# Reading an antibody interface on a DUF2288 protein

The target is a DUF2288 domain-containing protein from Polyangiaceae: MREQLAKTLGEVFWTDLRAHAVRDGVILVAADLDLLDVGEAIAANDAAKVQAWIAAGKLTKPTAEDLARWPLQLDLRFLSLVVAPFVLVRRPASPPPS

The starting binder is an antibody Fv: VH: QVQLQESGPGLVKPSQTLSLTCSFSGFPNITDWDIIGWIRQPSGKGLEWLAHIYLDGRTVYNPSLKSRLTISKDTSKNQVSLKITSVTAADTAVYFCAHTLYYSAFFDYWGQGTLVTVSS VL: DIQMTQSTSSLSASVGDRVTITCRASQSIDNFLNWYQQKPGKAVKLLIYYASNLYSGVPSRFSGSGSGTDYTLTISSLQQEDFATYFCQQMYDYPYTFGQGTKLEIK

Folding the sequences together gives this model.
């Protein structure tokens, strides 16, 4: 399981994620969590682990603001891991407010 | 103990708007990842997914019915509502509400269903 | 739309029998296939999720298998309380779709 998931680990642009985001398939993972650890828990449907991370704010959904801003930030790279049909994504660093 | 309960009019005349309410309770840690959906079952036929709503308000509709459906929530009452406009006999069914989570990809809790008949 | 087909609409069996119910998807659904049990007058119950995972509280005589387009639900030793209708369902892509159901009748 972990080895198969790891084959999809990589950096992508928003254009690679847009279809997944439209279908509610994007999950944001906090910087202090390993994407592969989270991917294994989701693939195994470990509800207790996933619920604990959600309650702690470690897993989040893209906000309406994220979905409005990210298509305009063409240089952003997202570290991603595919857990079909969902994609786990590291939140990119935000540009400074202007 | 998680419970979902549907309520509806029982009988609706053709061309009118059908309104349904799902009341839910007993979730230990409800968040905006929780999703309430509507599924219907016409007599002697299979189940048809209609729509679902995130508790943060975002909605998703079955494209074949989207023009007639409105799903909404009242978080203060722990209720989700579905409206179907311009009903016909084809809308006669048992209507269920059901729960899922954003990523889980299964409906873990269902109500008992409520029958709605569309008849003159 | 992904169509889900349960080729058998009803099935008769005796207590103690091994029963297999099949479900076929019109395209690959990567194991995002659920099995539900429906009894008259009762809330629908989830049995199996992700093709083969037993939901909490479901008896171990229930099992799921398959991949790609072809999936099965197996009851290893049928009990009286297993008289019900069984539905498969995909949650791989919108719209979510269900099989037509297989009614299991006990002889």
């Amino acid at each position: 399981m972990r080895e198969q998931l790891a084959k999809t680990l990589g950096e992508v642009f928003w254009t690679d994620l847009r279809a997944h985001a439209v279908r509610d398939g994007v999950i944001l993972v906090a910087a202090d969590l390993d994407l592969l650890d989270v991917g294994e828990a989701i693939a195994a449907n470990d509800a207790a682990k996933v619920q604990a991370w959600i309650a702690a704010g470690k897993l989040t959904k893209p906000t309406a603001e994220d979905l409005a801003r990210w298509p305009l930030q063409l240089d952003l790279r997202f570290l991603s891991l595919v857990v079909a049909p969902f994609v786990l994504v590291r939140r990119p660093a935000s540009p400074p407010p202007s | 103990q998680v419970q979902l309960q549907e309520s509806g009019p029982g009988l609706v005349k053709p061309s009118q708007t059908l309104s349904l309410t799902c009341s839910f309770s007993g979730f230990p840690n409800i968040t905006d990842w929780d999703i309430i959906g509507w599924i219907r079952q016409p007599s002697g036929k299979g189940l048809e997914w209609l729509a679902h709503i995130y508790l943060d308000g975002r909605t998703v509709y079955n494209p074949s019915l989207k023009s007639r459906l409105t799903i909404s929530k009242d978080t203060s009452k722990n209720q989700v509502s579905l409206k179907i406009t311009s009903v016909t006999a084809a809308d006669t069914a048992v209507y269920f509400c059901a729960h899922t989570l954003y990523y889980s990809a299964f409906f873990d809790y269902w109500g008992q269903g409520t029958l709605v008949t569309v008849s003159s | 739309d992904i169509q889900m087909t349960q080729s058998t609409s009803s099935l008769s069996a005796s207590v103690g029998d091994r029963v297999t119910i099949t479900c076929r998807a019109s395209q690959s659904i990567d194991n995002f296939l659920n099995w539900y049990q429906q009894k008259p007058g009762k809330a629908v119950k989830l049995l199996i999720y992700y093709a083969s995972n037993l939901y909490s509280g479901v008896p171990s005589r229930f099992s799921g298998s398959g991949s790609g387009t072809d999936y099965t639900l197996t009851i290893s030793s049928l009990q009286q309380e297993d008289f019900a209708t069984y539905f498969c369902q995909q949650m791989y892509d919108y719209p979510y779709t269900f099989g037509q159901g297989t009614k299991l009748e006990i002889k």

The site combines a hydrophobic surface around target I27, V50 and I54 with charged R23, D24 and K61, polar N45 and Q51, and a nonpolar stretch from A84 to F86. Binder residues are labelled VH or VL, and numbering is sequential along each chain.

All structures and binding effects here are computed, and none is measured. Each variant is compared with the template, the best design so far, and its substitutions carry forward only if it becomes the new template.

## Variant 1

Q: In CDR-H3, VH A105 and F106 make no steady target contact. What does VH A105R + F106N do?

A: Predicted binding stays about the same. VH R105 hydrogen-bonds to the backbone of target R23 and D24 and rests against F86, while VH N106 remains unengaged. Neighbouring contacts also shift, possibly offsetting the gains.

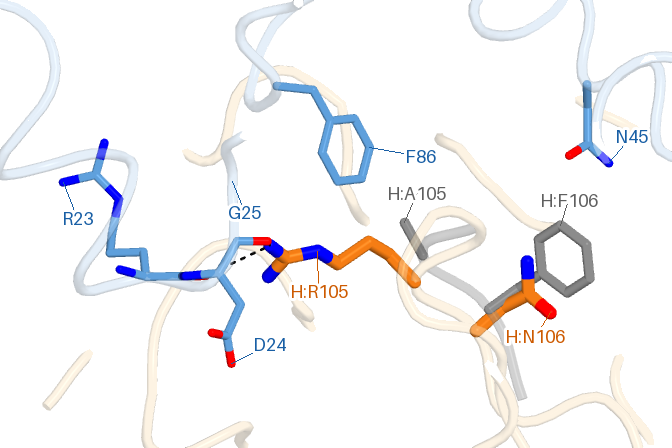
VH A105R + F106N near target R23, D24 and F86, with old side chains gray, new ones orange and target residues blue. Each close-up shows one of several predicted models, with close polar atoms joined by dashes; a bond that most other predictions lack is treated as absent in the text.

## Variant 2

Q: VH T31 in CDR-H1 lies against target I54. How does VH T31N fare?

A: It is expected to enhance affinity and becomes the template. VH N31 hydrogen-bonds to target Q51, which also gains contacts with VH N29 and Y103. Amides both donate and accept hydrogen bonds, which probably suits this polar spot.

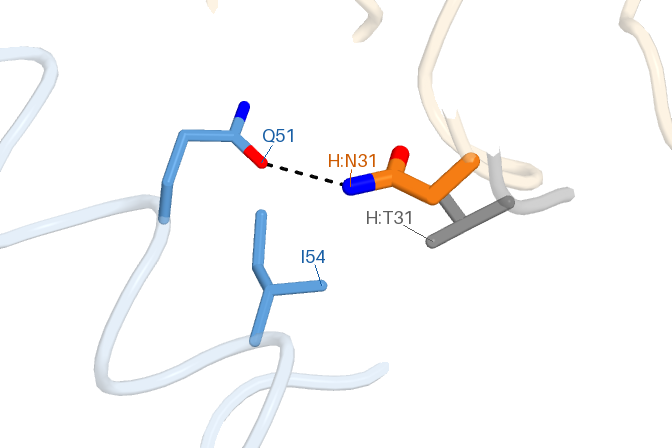
VH T31N beside target Q51 and I54.

## Variant 3

Q: VH D56 in CDR-H2 forms a salt bridge with target K61, VL F32 in CDR-L1 contacts target P85, and framework VL Y49 grazes target A43 and N45. What follows from VH D56P + VL F32M + VL Y49V?

A: The combination is predicted to strengthen binding and is the new template. VH P56 and VL V49 lack steady contacts, but VL M32 reaches both target A84 and P85. Flexible methionine may fit this loop better, though this variant alone cannot assign credit.

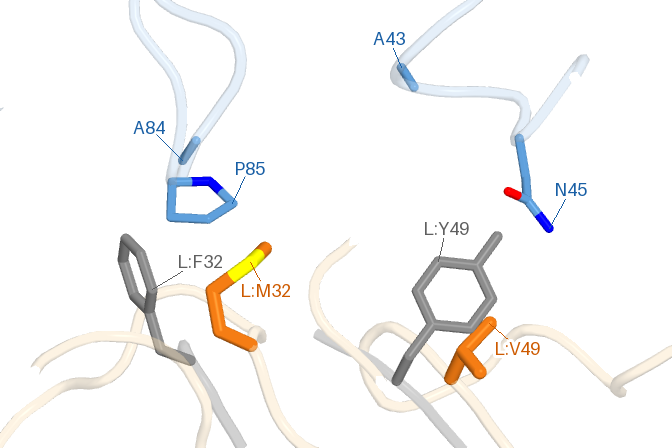
VL F32M + Y49V with target A43, N45, A84 and P85.

## Variant 4

Q: VH Y102 in CDR-H3 nestles among target D24, V26, I27 and K61, hydrogen-bonding to the backbone of the first two. What happens with VH Y102L?

A: Affinity is expected to fall sharply. Leucine retains only the target K61 contact, probably because it has neither the broad ring nor the hydroxyl that engage this region.

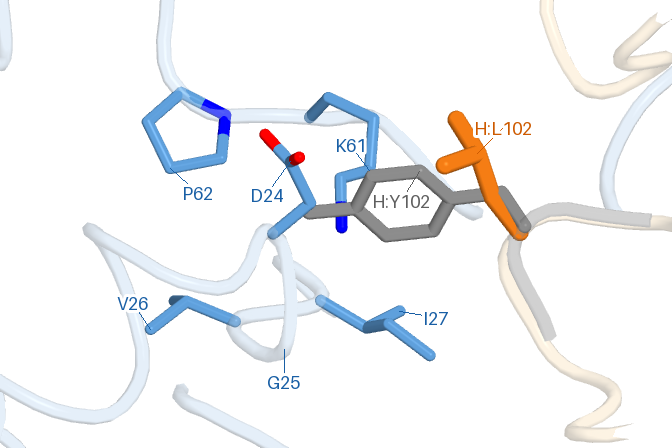
VH Y102L among target D24, V26, I27 and K61.

## Variant 5

Q: In CDR-H1, VH N31 hydrogen-bonds to target Q51, and the VH D32 backbone to target K61. What about VH N31F + D32G?

A: The pair is expected to hurt badly, and no reliable bound arrangement emerges. Phenylalanine cannot replace the amide's hydrogen bond and glycine may loosen the loop, but both explanations are conjecture.

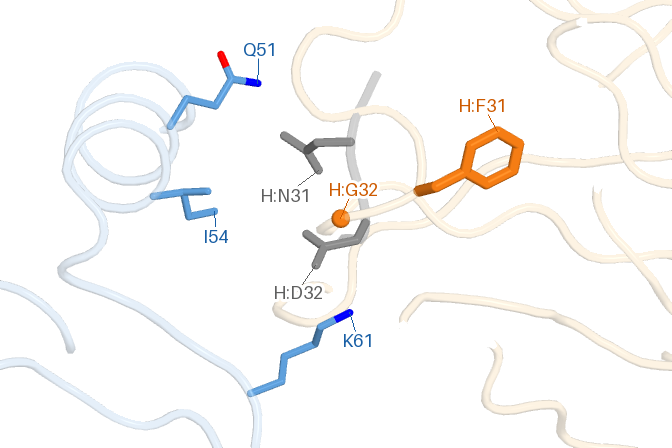
VH N31F + D32G near target Q51, I54 and K61.

## Variant 6

Q: VH V60 in CDR-H2 only brushes target D24. How does VH V60R compare?

A: Expected affinity is essentially unchanged. The arginine forms a salt bridge with target D24 and a hydrogen bond to the V22 backbone. The cost of desolvating and ordering it may cancel the benefit.

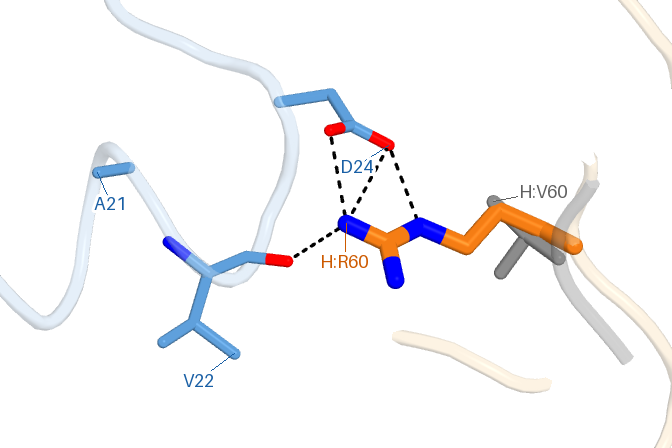
VH V60R beside target V22 and D24.

## Variant 7

Q: VH L101 in CDR-H3 makes glancing contact with target Q51. Does VH L101S matter?

A: It is predicted to make little difference. Serine finds no steady partner, suggesting that the leucine contributes little to the interface.

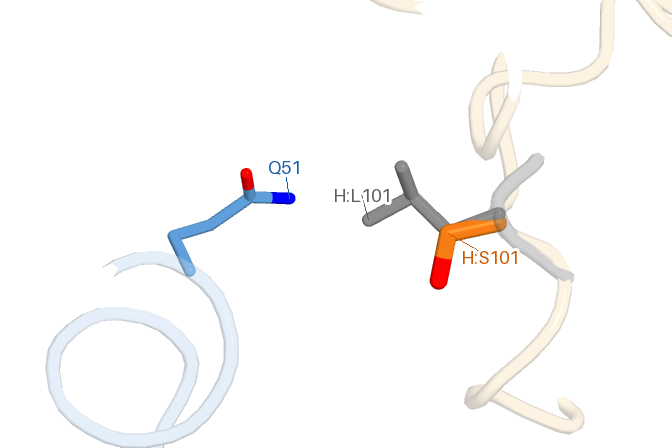
VH L101S near target Q51.

## Variant 8

Q: Neither VH P56 nor VL V49 holds a target contact. What comes of restoring the starting residues with VH P56D + VL V49Y?

A: This is expected to help, and it becomes the template. VH D56 regains its salt bridge to target K61, and VL Y49 leans on target N45; either could explain the gain. Only VL F32M now separates the template from variant 2, so the methionine itself appears beneficial.

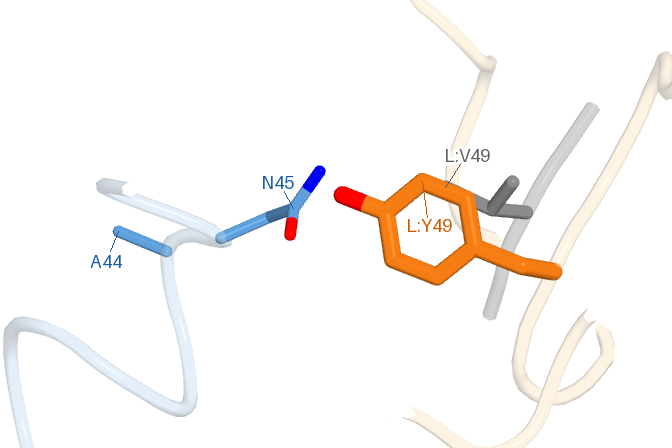
VL V49Y beside target A44 and N45.

## Variant 9

Q: VH Y102 still contacts target D24, V26, I27 and K61, with a hydrogen bond to the V26 backbone. What does VH Y102V do?

A: It is predicted to weaken binding greatly. Like leucine, valine touches only target K61, suggesting that a smaller aliphatic group cannot span this site.

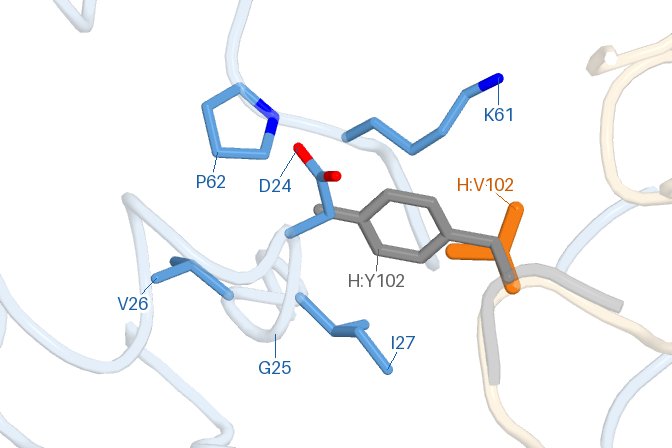
VH Y102V among target D24, V26, I27 and K61.

## Variant 10

Q: VH W33 in CDR-H1 lies across target I27, I54, L59, T60 and K61. How does VH W33V fare?

A: It is expected to reduce affinity severely, and the binder can no longer be placed with confidence. Valine is probably too small to cover the surface under the indole ring.

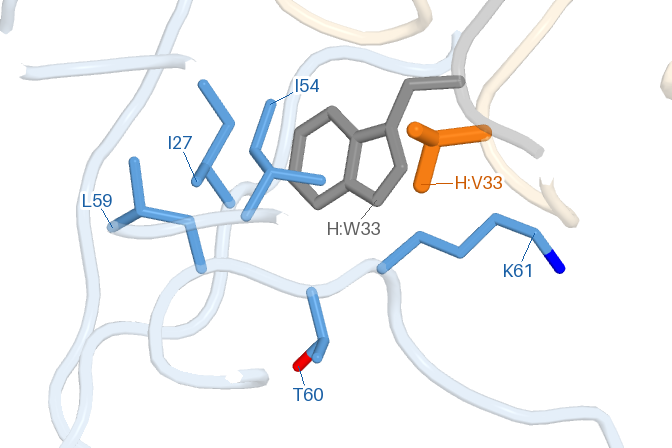
VH W33V with target I27, I54, L59, T60 and K61.

## Variant 11

Q: VL Y55 in CDR-L2 has no consistent target partner. What is the effect of VL Y55T?

A: Modelled binding holds level. Threonine makes no steady contact either, as would fit a position outside the interface.

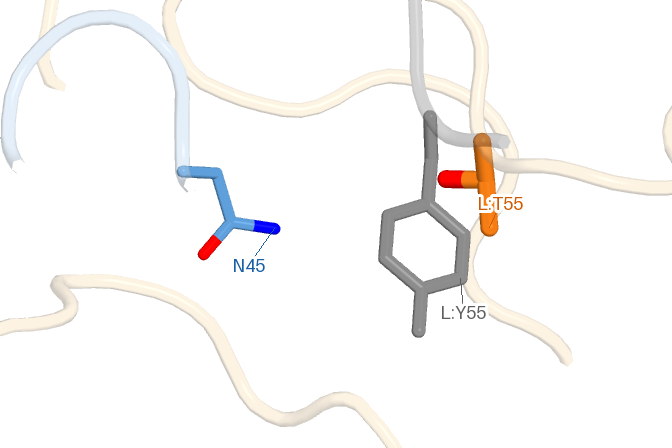
VL Y55T with target N45.

## Variant 12

Q: In CDR-H3, VH Y102 engages target D24, V26, I27 and K61. VH Y103 covers target V50 and I54 and hydrogen-bonds to Q51, while VH A105 skims target P85 and F86. What about VH Y102F + Y103R + A105G?

A: Much weaker binding is predicted, with no dependable structure to inspect. A missing hydroxyl, a charge beside hydrophobic residues and a looser loop could each contribute.

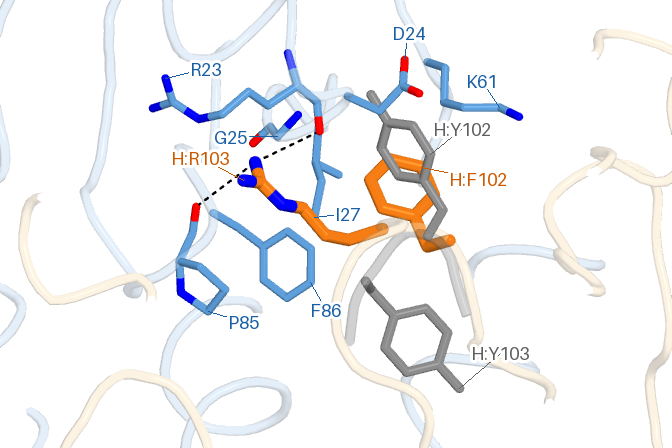
VH Y102F + Y103R with target D24, I27, K61 and F86.

## Variant 13

Q: VL Y94 in CDR-L3 touches target R23 and D24, hydrogen-bonding to the latter. What does VL Y94R change?

A: It is expected neither to help nor to hurt. Arginine keeps the target R23 contact and forms a salt bridge with D24, apparently an even exchange of polar interactions.

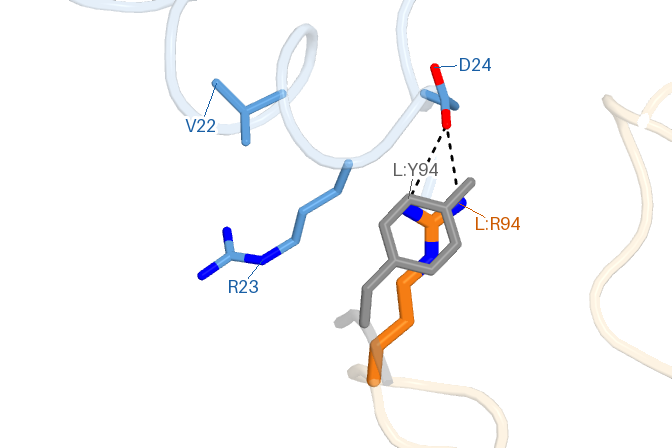
VL Y94R beside target R23 and D24.

## Variant 14

Q: VL Y92 in CDR-L3 rests against target R23. How does VL Y92W compare?

A: Predicted affinity is similar. Tryptophan makes the same contact, so either aromatic ring seems adequate.

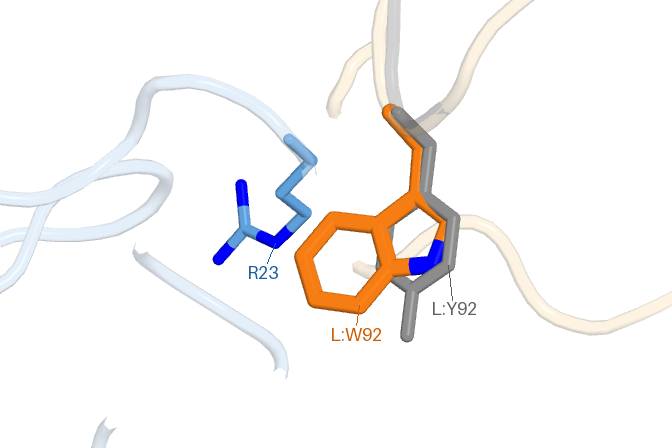
VL Y92W against target R23.

## Variant 15

Q: VH N31 hydrogen-bonds to target Q51, and VH D56 pairs with target K61. What follows from VH N31L + D56N?

A: Together they are expected to reduce affinity greatly. VH L31 contacts target I54 instead, VH N56 has no steady partner, and VH W33 loses target I27. Removing two polar links at once may be responsible, although variant 3 improves without this salt bridge.

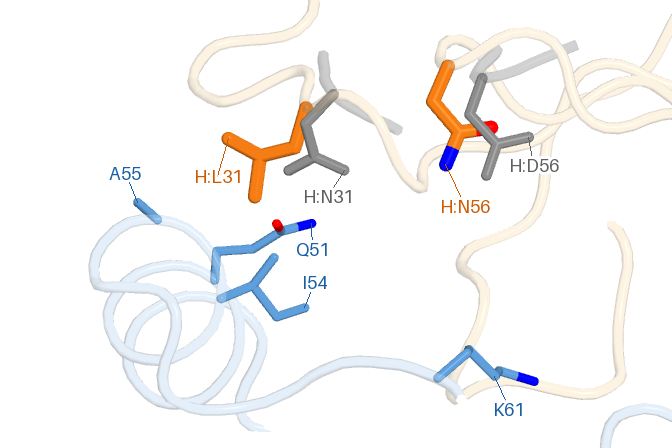
VH N31L + D56N near target Q51, I54 and K61.

## Variant 16

Q: VH Y54 in CDR-H2 touches and hydrogen-bonds to target D24. What happens with VH Y54R?

A: It is predicted to strengthen binding and becomes the template. VH R54 joins VH R58 in forming salt bridges with target D24. That attraction apparently outweighs repulsion from nearby target K61.

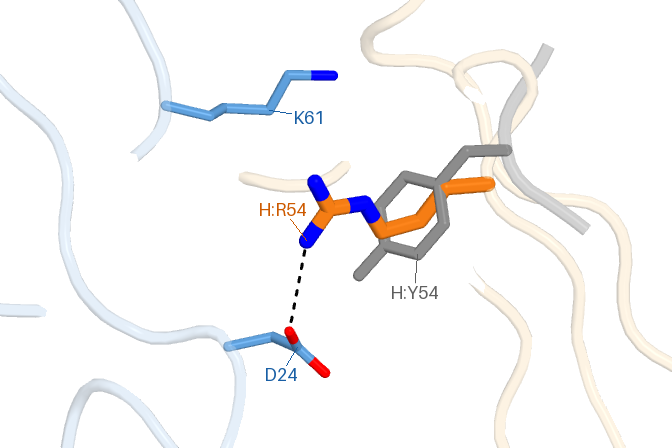
VH Y54R with target D24 and K61.

## Variant 17

Q: VH D56 pairs with target K61, VH Y103 engages target V50, Q51 and I54, and VH F106 meets target N45. How does VH D56Q + Y103R + F106L fare?

A: The trio is expected to hurt substantially, and the bound geometry becomes uncertain. VH Y103R also appears in variant 12, which makes it a suspect, but it is never tested alone.

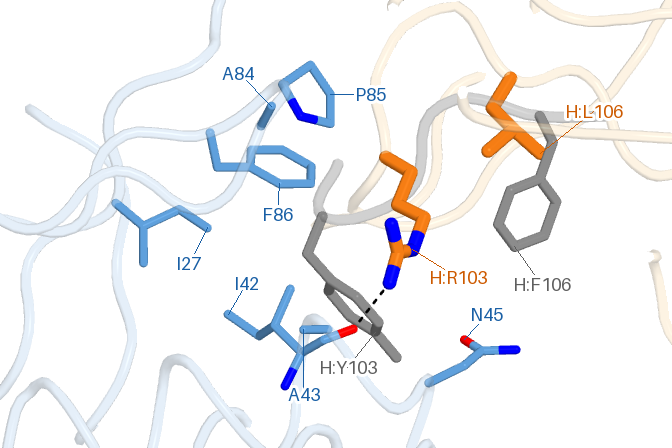
VH Y103R + F106L with target I27, I42, N45 and P85.

## The resulting design

Variant 16 is the best overall: VH: QVQLQESGPGLVKPSQTLSLTCSFSGFPNINDWDIIGWIRQPSGKGLEWLAHIRLDGRTVYNPSLKSRLTISKDTSKNQVSLKITSVTAADTAVYFCAHTLYYSAFFDYWGQGTLVTVSS VL: DIQMTQSTSSLSASVGDRVTITCRASQSIDNMLNWYQQKPGKAVKLLIYYASNLYSGVPSRFSGSGSGTDYTLTISSLQQEDFATYFCQQMYDYPYTFGQGTKLEIK

It carries VH T31N + VH Y54R + VL F32M and is predicted to bind far better than the start, with a confidently modelled interface.

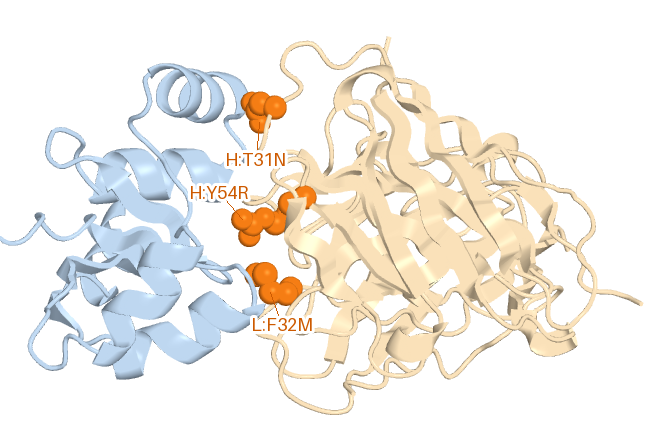
The final complex, with the target pale blue, the binder pale orange and side chains that differ from the start as orange spheres.

## What this target wants

The predictions favor an aromatic core: tryptophan at VH 33 across target I27 and I54, and tyrosine at VH 102 reaching the backbone of target D24 and V26. Tyrosine at VH 103, over target V50 and I54, probably belongs to that core too.

Around it, they favor asparagine at VH 31 for target Q51, arginine at VH 54 for target D24, and methionine at VL 32 for target A84 and P85. Aspartate at VH 56 complements target K61, though its contribution is never isolated.

They argue against smaller aliphatic residues at VH 33 or 102, combinations containing VH Y103R, and removing the polar links at VH 31 and 56 together. Extra salt bridges do not automatically pay: arginine at VH 60 or VL 94 also reaches target D24, yet brings no predicted gain.